Mutating a minibinder against a Prunus cystatin domain-containing protein

Target, a cystatin domain-containing protein from Prunus: MSSLKKCFPLTSLLILFVTAASATEPPVVHRPWVLLDPNDPNVINAAKFAVLEYNKNVTSSSNKLLFQKVNWCEYAYLAGDFYGLDIAAKNESLPSPPQNYIVGVWARFFRPMKLKGFRKATKGE

Starting minibinder: DTLRKLKFNLAFAIADFRRRMRVINRVIRLARRFLREARRSGDREMARQYRALLRALRRFRRFMRRYFRRKIREFRRAIREEAANQ

Predicted structure:
């Protein structure tokens, strides 16, 4: 009697249940975005994570960014803490001033934080 | 307004917690059943595996419960503070 056959279906099913149970789609209705203090330690931590995560994916060290500050943050609970951020960051290799970036950070229960978008802010953002 | 939005976020967190608790409890019940079956059939290796899985699932449930209870307390505090400022 093969224990692998008995373990694999059950183990896979249990892992799938736990994994699926950690995510929930929010209602279609208006999302309850709340403005947070840009200097809140959790907001700063999310912003610093975003820049560090962005830097892991750049191909050249001359394109890396240094976090400067959070300009604003909006928050909602979306199967975890979701931080919508406008941050200032500077390219360390260039003399140019800091630029503004729109980033999303998703901090779920029992999951690593996840970067959900990182783009230069457009005019008026 | 901010108070209404905080209340929606609290409700979403409570619903998420309840759903996760229902799922993990169902998984634990299933693991207990399979452990019993493994013991009845004399499958010592399978029983060992399910017992280890059960310990991990219960530890995970305790950690999850602590996390969500803390988060709910934080939401409730934020709601109280916002209500006091209006």
């Amino acid at each position: 009697m093969s224990s692998l056959k008995k373990c694999f279906p059950l183990t896979s099913l249990l892992i799938l249940f736990v994994t699926a149970a950690s995510a929930t789609e929010p209602p279609v209705v208006h999302r309850p975005w709340v403005l947070l203090d840009p200097n809140d330690p959790n907001v700063i931590n999310a912003a610093k994570f975003a820049v560090l995560e962005y830097n892991k994916n750049v191909t050249s060290s001359s394109n890396k960014l240094l976090f400067q500050k959070v300009n604003w943050c909006e928050y909602a609970y979306l199967a975890g803490d979701f931080y919508g951020l406008d941050i200032a960051a500077k390219n360390e290799s260039l003399p140019s001033p800091p630029q503004n970036y729109i980033v999303g950070v998703w901090a779920r229960f029992f999951r690593p934080m996840k970067l959900k978008g990182f783009r230069k802010a457009t005019k008026g953002e | 307004d901010t108070l209404r939005k905080l209340k929606f976020n609290l409700a979403f967190a409570i619903a998420d917690f309840r759903r996760r608790m229902r799922v993990i409890n169902r998984v634990i019940r299933l693991a207990r059943r399979f452990l019993r079956e493994a013991r009845r059939s004399g499958d010592r290796e399978m029983a060992r595996q399910y017992r280890a899985l059960l310990r991990a699932l219960r530890r995970f449930r305790r950690f999850m419960r602590r996390y969500f209870r803390r988060k709910i307390r934080e939401f409730r505090r934020a709601i109280r503070e916002e209500a006091a400022n209006q």

All structures and outcomes here are computed, with each effect inferred by comparing predicted complexes, and none is measured.

Trial 1. Problem: The starting design, the first template, receives p.Asp16Glu and p.Leu30Met in helix 1. What follows? Solution: Predicted binding is reduced. Glu16 keeps the aspartate's hydrogen bond and packing with target Tyr77 and also reaches target Ala79, while position 30 has no steady contact either way. These contacts do not explain the decline, and the template stays.

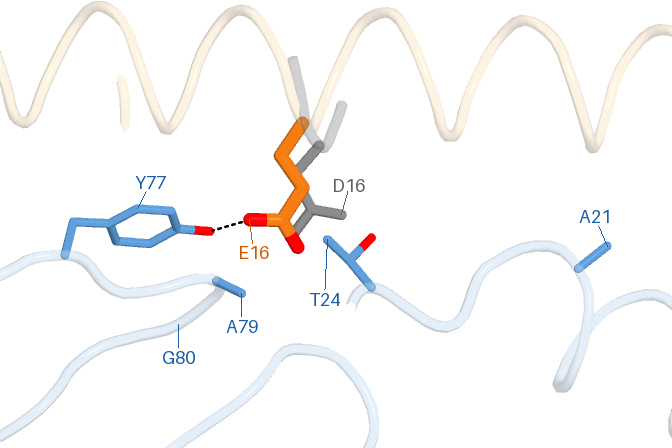
Close-up of p.Asp16Glu with target Tyr77 and Ala79, the old side chain in gray, the new in orange and target residues in blue. Dashes in these pictures mark polar contacts in a single prediction; some don't hold up in repeat predictions, and the text doesn't count them.

Trial 2. Problem: How do p.Phe8Gln and p.Ala13Val, both in helix 1, affect the template? Solution: The pair is predicted to be advantageous and is carried forward. Position 8 still lies against target Pro32, and position 13 against target Tyr77. Valine may cover the tyrosine ring more fully than alanine, but the partners are unchanged and neither mutation is tested alone.

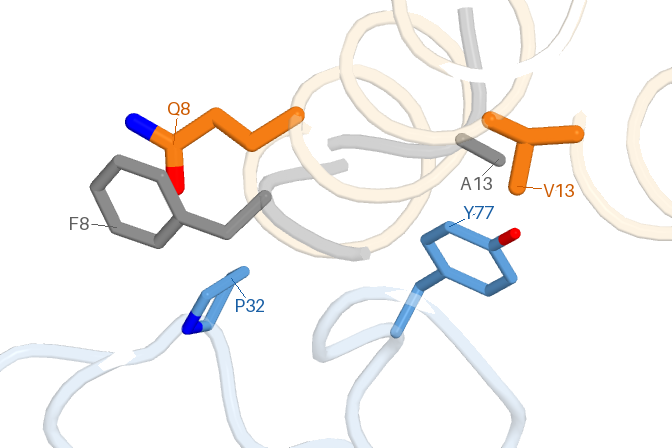
Mutations p.Phe8Gln and p.Ala13Val with target Pro32 and Tyr77.

Trial 3. Problem: What comes of p.Lys5Ile, p.Leu6Trp and p.Arg20Ile in helix 1, with p.Phe63Val in helix 2? Solution: This variant is predicted to bind far worse and is dropped. Ile5 adds target Trp33 and Val34, and Trp6 adds target Leu36. However, Ile20 loses arginine's hydrogen bond to the target Ala21 backbone and its packing on target Phe109, and Val63 loses target Phe110. Binder Phe60 and Phe68 also leave Phe109, so losses around this aromatic loop may outweigh the gains.

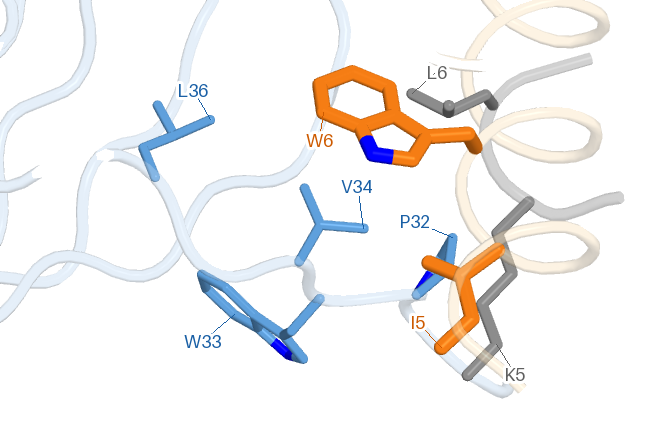
Mutations p.Lys5Ile and p.Leu6Trp with target Pro32, Trp33, Val34 and Leu36.

Trial 4. Problem: Helix 2 receives p.Tyr67Phe and p.Lys71His. How does the design fare? Solution: The pair is predicted to be very damaging, and no reliable binding arrangement emerges. In the template, which stays, Tyr67 rests on target Phe109, while Lys71 lies against target Tyr77 and forms a salt bridge with target Asp81. Histidine is shorter and mostly uncharged, so losing that bridge is a plausible cause, though the missing tyrosine hydroxyl could also matter.

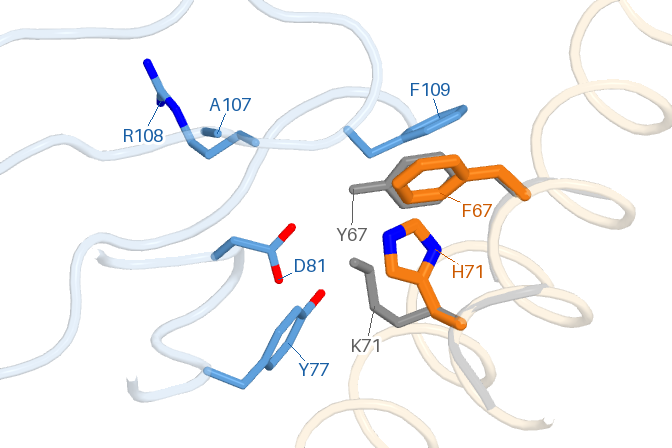
Mutations p.Tyr67Phe and p.Lys71His, laid onto the template's pose, with target Tyr77, Asp81 and Phe109.

Trial 5. Problem: What is the effect of p.Val23Leu and p.Glu37Val in helix 1? Solution: Predicted binding is essentially unchanged, so the template is kept. Leucine meets target Ala20 just as valine does, suggesting room for either aliphatic side chain. Position 37 stays clear of the target, and binder Arg20 slips off target Phe109 at no evident net cost.

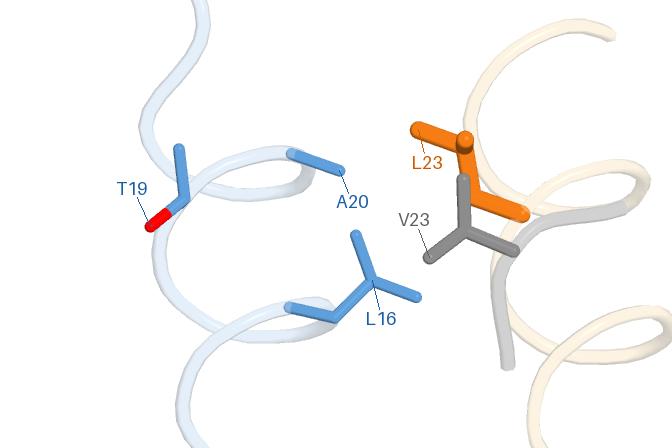
Mutation p.Val23Leu with target Leu16, Thr19 and Ala20.

Trial 6. Problem: Helix 1 takes p.Leu6Phe, p.Asn9Ser and p.Phe34Leu, and helix 2 takes p.Phe63Tyr. What results? Solution: The set is predicted to be very harmful and is discarded. Asn9 hydrogen-bonds to the backbone of target Pro32 and Tyr77, whereas the shorter serine only grazes them, making this the likeliest culprit. Phe6 retains target Val34, Tyr63 retains target Phe109 and Phe110, and binder position 34 trades target Pro9 for Leu13.

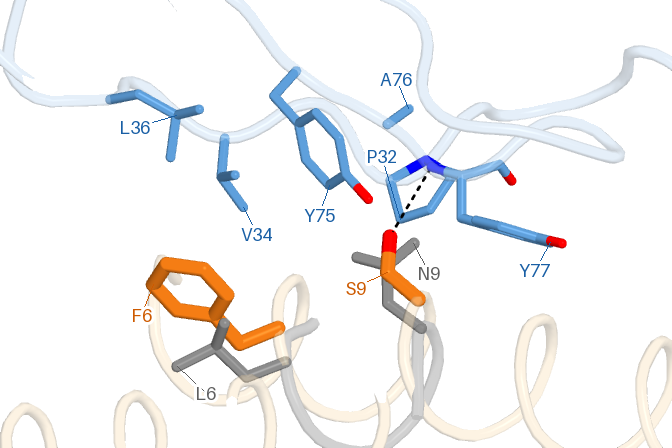
Mutations p.Asn9Ser and p.Leu6Phe with target Pro32, Val34, Ala76 and Tyr77.

Trial 7. Problem: How does the template respond to p.Lys5Arg, p.Ile24Val and p.Glu37Gln in helix 1, plus p.Phe63Lys in helix 2? Solution: These mutations are predicted to be tolerated, without displacing the template. Arg5 stays on target Pro32 and adds a hydrogen bond to the target Trp33 backbone. Val24 brushes target Phe17, and Gln37 has no steady partner. Lys63 keeps target Phe109 but loses Phe110, and binder Arg20 leaves Phe109. Gains and losses may cancel, but a ring at position 63 appears dispensable.

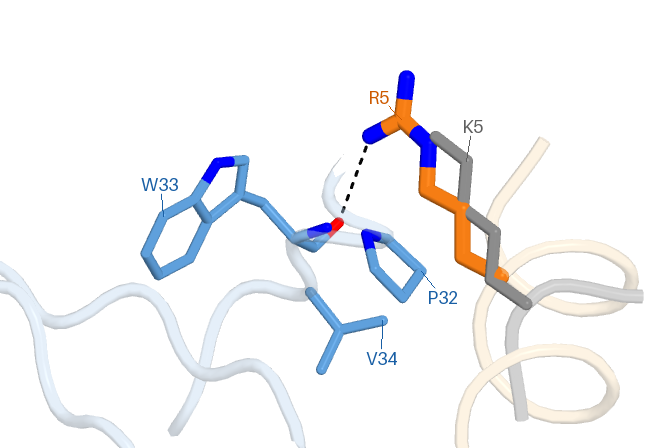
Mutation p.Lys5Arg with target Pro32, Trp33 and Val34.

Trial 8. Problem: What happens with p.Val13Glu, p.Val23Ile and p.Val27Met in helix 1, and p.Lys71Ser in helix 2? Solution: Predicted binding is sharply reduced, with no dependable placement on the target, and the variant is dropped. The template's valines at 13, 23 and 27 touch target Tyr77, Ala20 and Leu13, respectively. Glu13 would put a charge into a nonpolar contact, and Ser71 cannot form the salt bridge with target Asp81. The second possibility echoes trial 4, though neither is isolated.

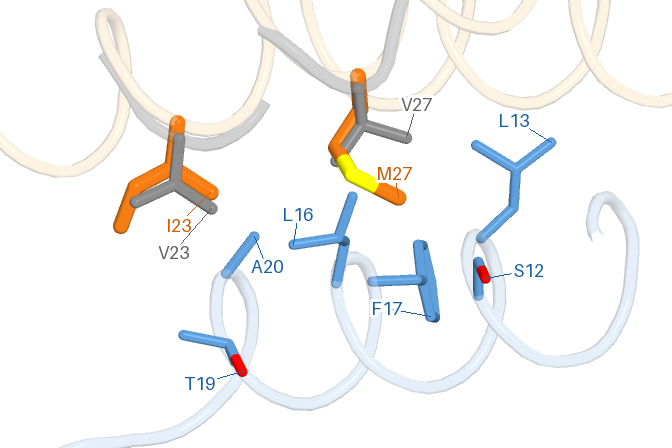
Mutations p.Val27Met and p.Val23Ile, laid onto the template's pose, with target Leu13, Leu16, Phe17 and Ala20.

Trial 9. Problem: Each helix gains an acid, through p.Ile24Glu in helix 1 and p.Phe68Asp in helix 2. What is the outcome? Solution: The design is predicted to bind much worse, leaving the template in place. Asp68 loses phenylalanine's packing on target Phe109, as does binder Arg20. Glu24 meets target Phe17, where isoleucine has no steady contact. Both mutations place charge near hydrophobic rings, which is probably unfavorable.

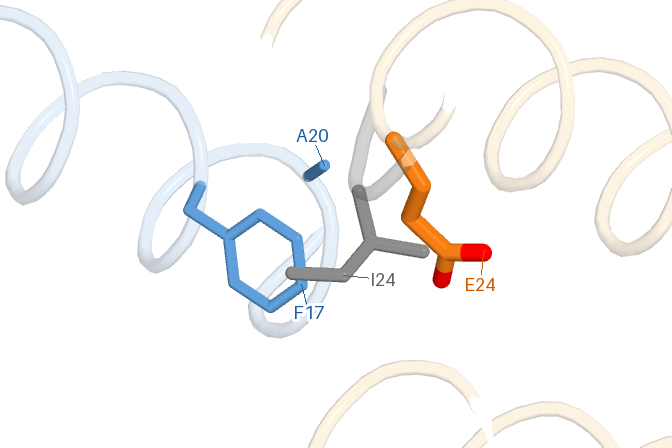
Mutation p.Ile24Glu with target Phe17 and Ala20.

Trial 10. Problem: Consider p.Phe12Tyr, p.Val27Ile and p.Glu37Lys in helix 1, with p.Phe60Leu in helix 2. How do they fare? Solution: Together they are predicted to be harmless, but they are not adopted. Tyr12 keeps target Pro32, position 27 moves from target Leu13 to Phe17, and Lys37 makes no lasting contact. Leu60 preserves the packing on target Phe17, Phe109 and Phe110, suggesting that an aliphatic side chain suffices there.

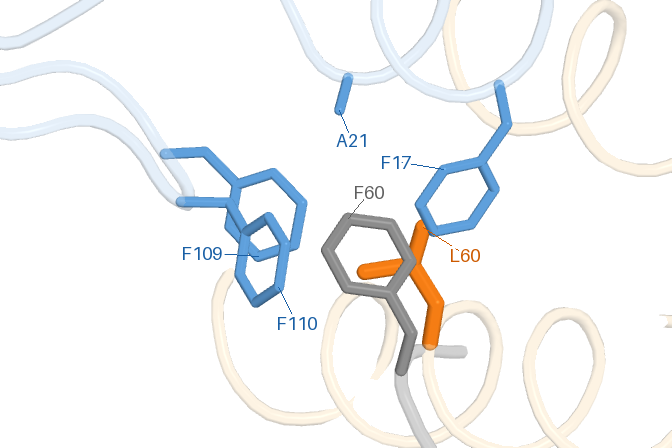
Mutation p.Phe60Leu with target Phe17, Ala21, Phe109 and Phe110.

Trial 11. Problem: What do p.Asp16Asn and p.Arg33Met in helix 1 do alongside p.Met64Ile and p.Tyr67Pro in helix 2? Solution: The combination is predicted to be highly damaging and is set aside. Asn16 keeps the hydrogen bond to target Tyr77 but not the packing, and position 33 remains out of contact. Ile64 moves from target Phe109 to Phe110. Pro67 touches both rings, yet binder Phe60 loses both. Proline disrupts helices and may distort this face, although isoleucine could contribute.

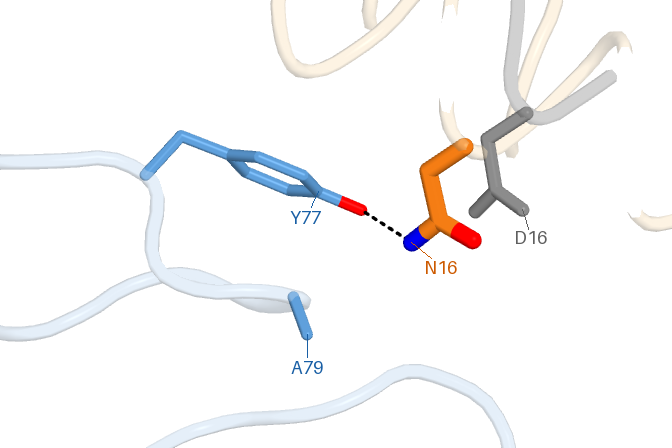
Mutation p.Asp16Asn with target Tyr77 and Ala79.

Trial 12. Problem: Helix 2 receives p.Tyr50Lys, p.Met64Tyr, p.Phe68Tyr and p.Phe75Tyr. What is predicted? Solution: Predicted binding is greatly reduced, and the template stands. Binder Tyr68 gives up target Phe109 for a hydrogen bond to target Tyr77, and binder Tyr75 adds one to the target's own Tyr75. Tyr64 stays on Phe109, while position 50 remains marginal. The binder shifts, pulling Arg20, Val23 and Phe63 off target Phe109, Ala20 and Phe110, respectively. The new hydrogen bonds apparently cannot make up for the disturbed packing.

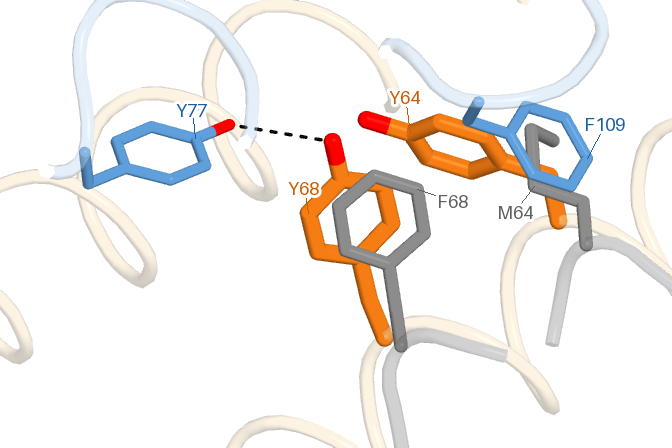
Mutations p.Phe68Tyr and p.Met64Tyr with target Tyr77 and Phe109.

Trial 13. Problem: What follows from p.Lys5Arg and p.Val23Ile in helix 1, with p.Leu53Ala and p.Phe60Leu in helix 2? Solution: Predicted binding is improved, and this variant becomes the template. Arg5 again bonds to the target Trp33 backbone, and position 23 moves from target Ala20 to Ala21. Ala53 packs against target Thr11 and forms a backbone hydrogen bond with it, where leucine only skims target Leu13. Leu60 keeps target Phe109 and Phe110 while exchanging Phe17 for Ile15. The pose changes, bringing binder Ile24 and Val27 onto target Val18. Smaller side chains at 53 and 60 may let the target's helix settle differently, but no single mutation can be credited.

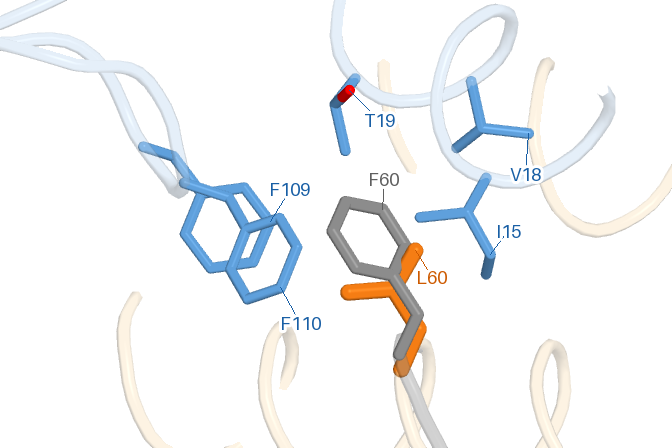
Mutation p.Phe60Leu, with the old binder laid onto the new pose, beside target Ile15, Phe109 and Phe110.

Trial 14. Problem: How does the template fare with p.Arg5Phe in helix 1 and p.Met64Ile in helix 2? Solution: It is predicted to bind far worse, so neither mutation is kept. Phe5 still touches target Pro32, but its side chain cannot hydrogen-bond to the target Trp33 backbone. Ile64 retains target Phe109 and adds Phe17, while the binder shifts and its Ile24 leaves target Val18. Either the lost polar group or the replacement of flexible methionine with a branched residue could be responsible.

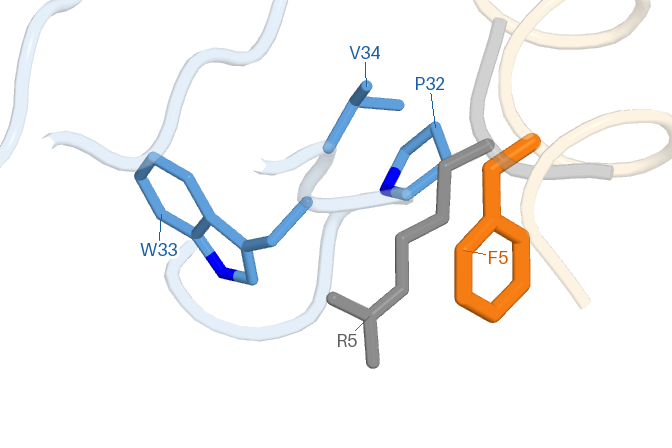
Mutation p.Arg5Phe with target Pro32, Trp33 and Val34.

Trial 15. Problem: What is the effect of pairing p.Phe12Tyr and p.Asp16Asn in helix 1? Solution: The pair is predicted to be tolerated, and the template is unchanged. Tyr12 adds target Val28 to Pro32. Asn16 keeps its hydrogen bond to target Tyr77, gains one to the target Ser22 backbone and reaches target Ala79. The extra contacts bring no clear benefit, but position 16 seems not to need a charge.

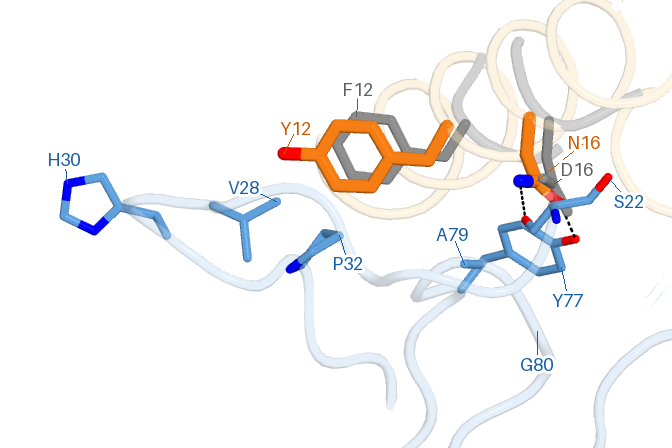
Mutations p.Asp16Asn and p.Phe12Tyr with target Ser22, Val28, Pro32, Tyr77 and Ala79.

Trial 16. Problem: Helix 1 receives p.Phe12Asn and p.Arg20Gln. How does the design respond? Solution: The mutations are predicted to be helpful and are carried forward. Position 12 leaves target Pro32 to pack on target Tyr77 and hydrogen-bond to its backbone. Position 20 moves from target Ser22 to Phe109. As the pose adjusts, binder Arg19 reaches target Thr24 and Glu25, while Ile24 and Val27 leave target Val18. The new backbone bond may help, as may removing a positive charge near target Arg111, but the effects are not separated.

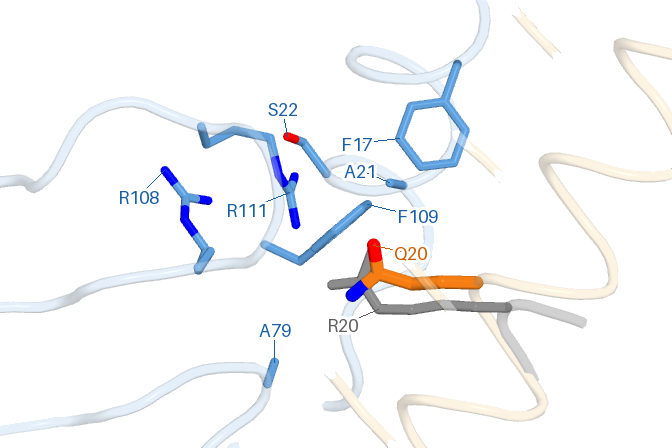
Mutation p.Arg20Gln with target Ser22, Phe109 and Arg111.

The trial 16 design is the best overall and is predicted to bind far better than the start, with a confidently modelled interface. It carries p.Lys5Arg, p.Phe8Gln, p.Phe12Asn, p.Ala13Val, p.Arg20Gln, p.Val23Ile, p.Leu53Ala and p.Phe60Leu.

Final minibinder: DTLRRLKQNLANVIADFRRQMRIINRVIRLARRFLREARRSGDREMARQYRAALRALRRLRRFMRRYFRRKIREFRRAIREEAANQ

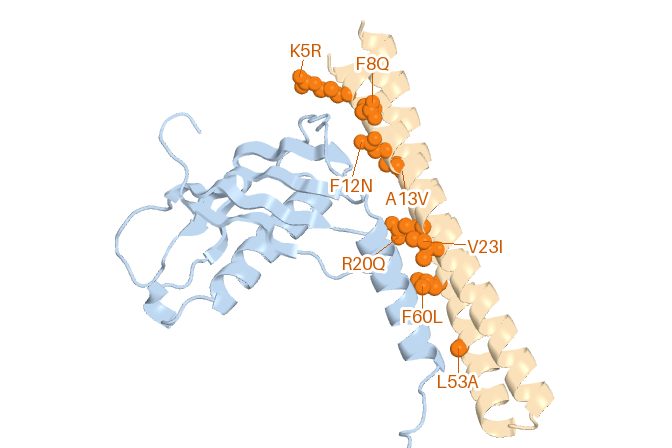
The whole final complex, with the target pale blue, the binder pale orange and side chains that differ from the start as orange spheres.

Around target Pro32, Trp33 and Tyr77, the predictions favor polar side chains that can hydrogen-bond: binder Arg5, Asn9 and Asn12 to the target backbone, and aspartate or asparagine at 16 to Tyr77. Binder Leu6 and Val13 supply modest nonpolar packing nearby, and Lys71 provides a long, positive partner for target Asp81.

Against target Phe109 and Phe110, they favor a hydrophobic face built from binder Leu60, Met64, Tyr67 and Phe68, with Gln20 alongside and some latitude at 63. Target Leu13 and Phe17 suit the aliphatic residues at binder positions 23, 24 and 27.

The predictions argue against shortening binder Asn9 or Lys71, enlarging Leu6, making position 5 hydrophobic, replacing Met64 or Phe68, putting acids at 13 or 24, and placing proline in helix 2. Each of these warnings comes from mutations made in combination, so none is established individually.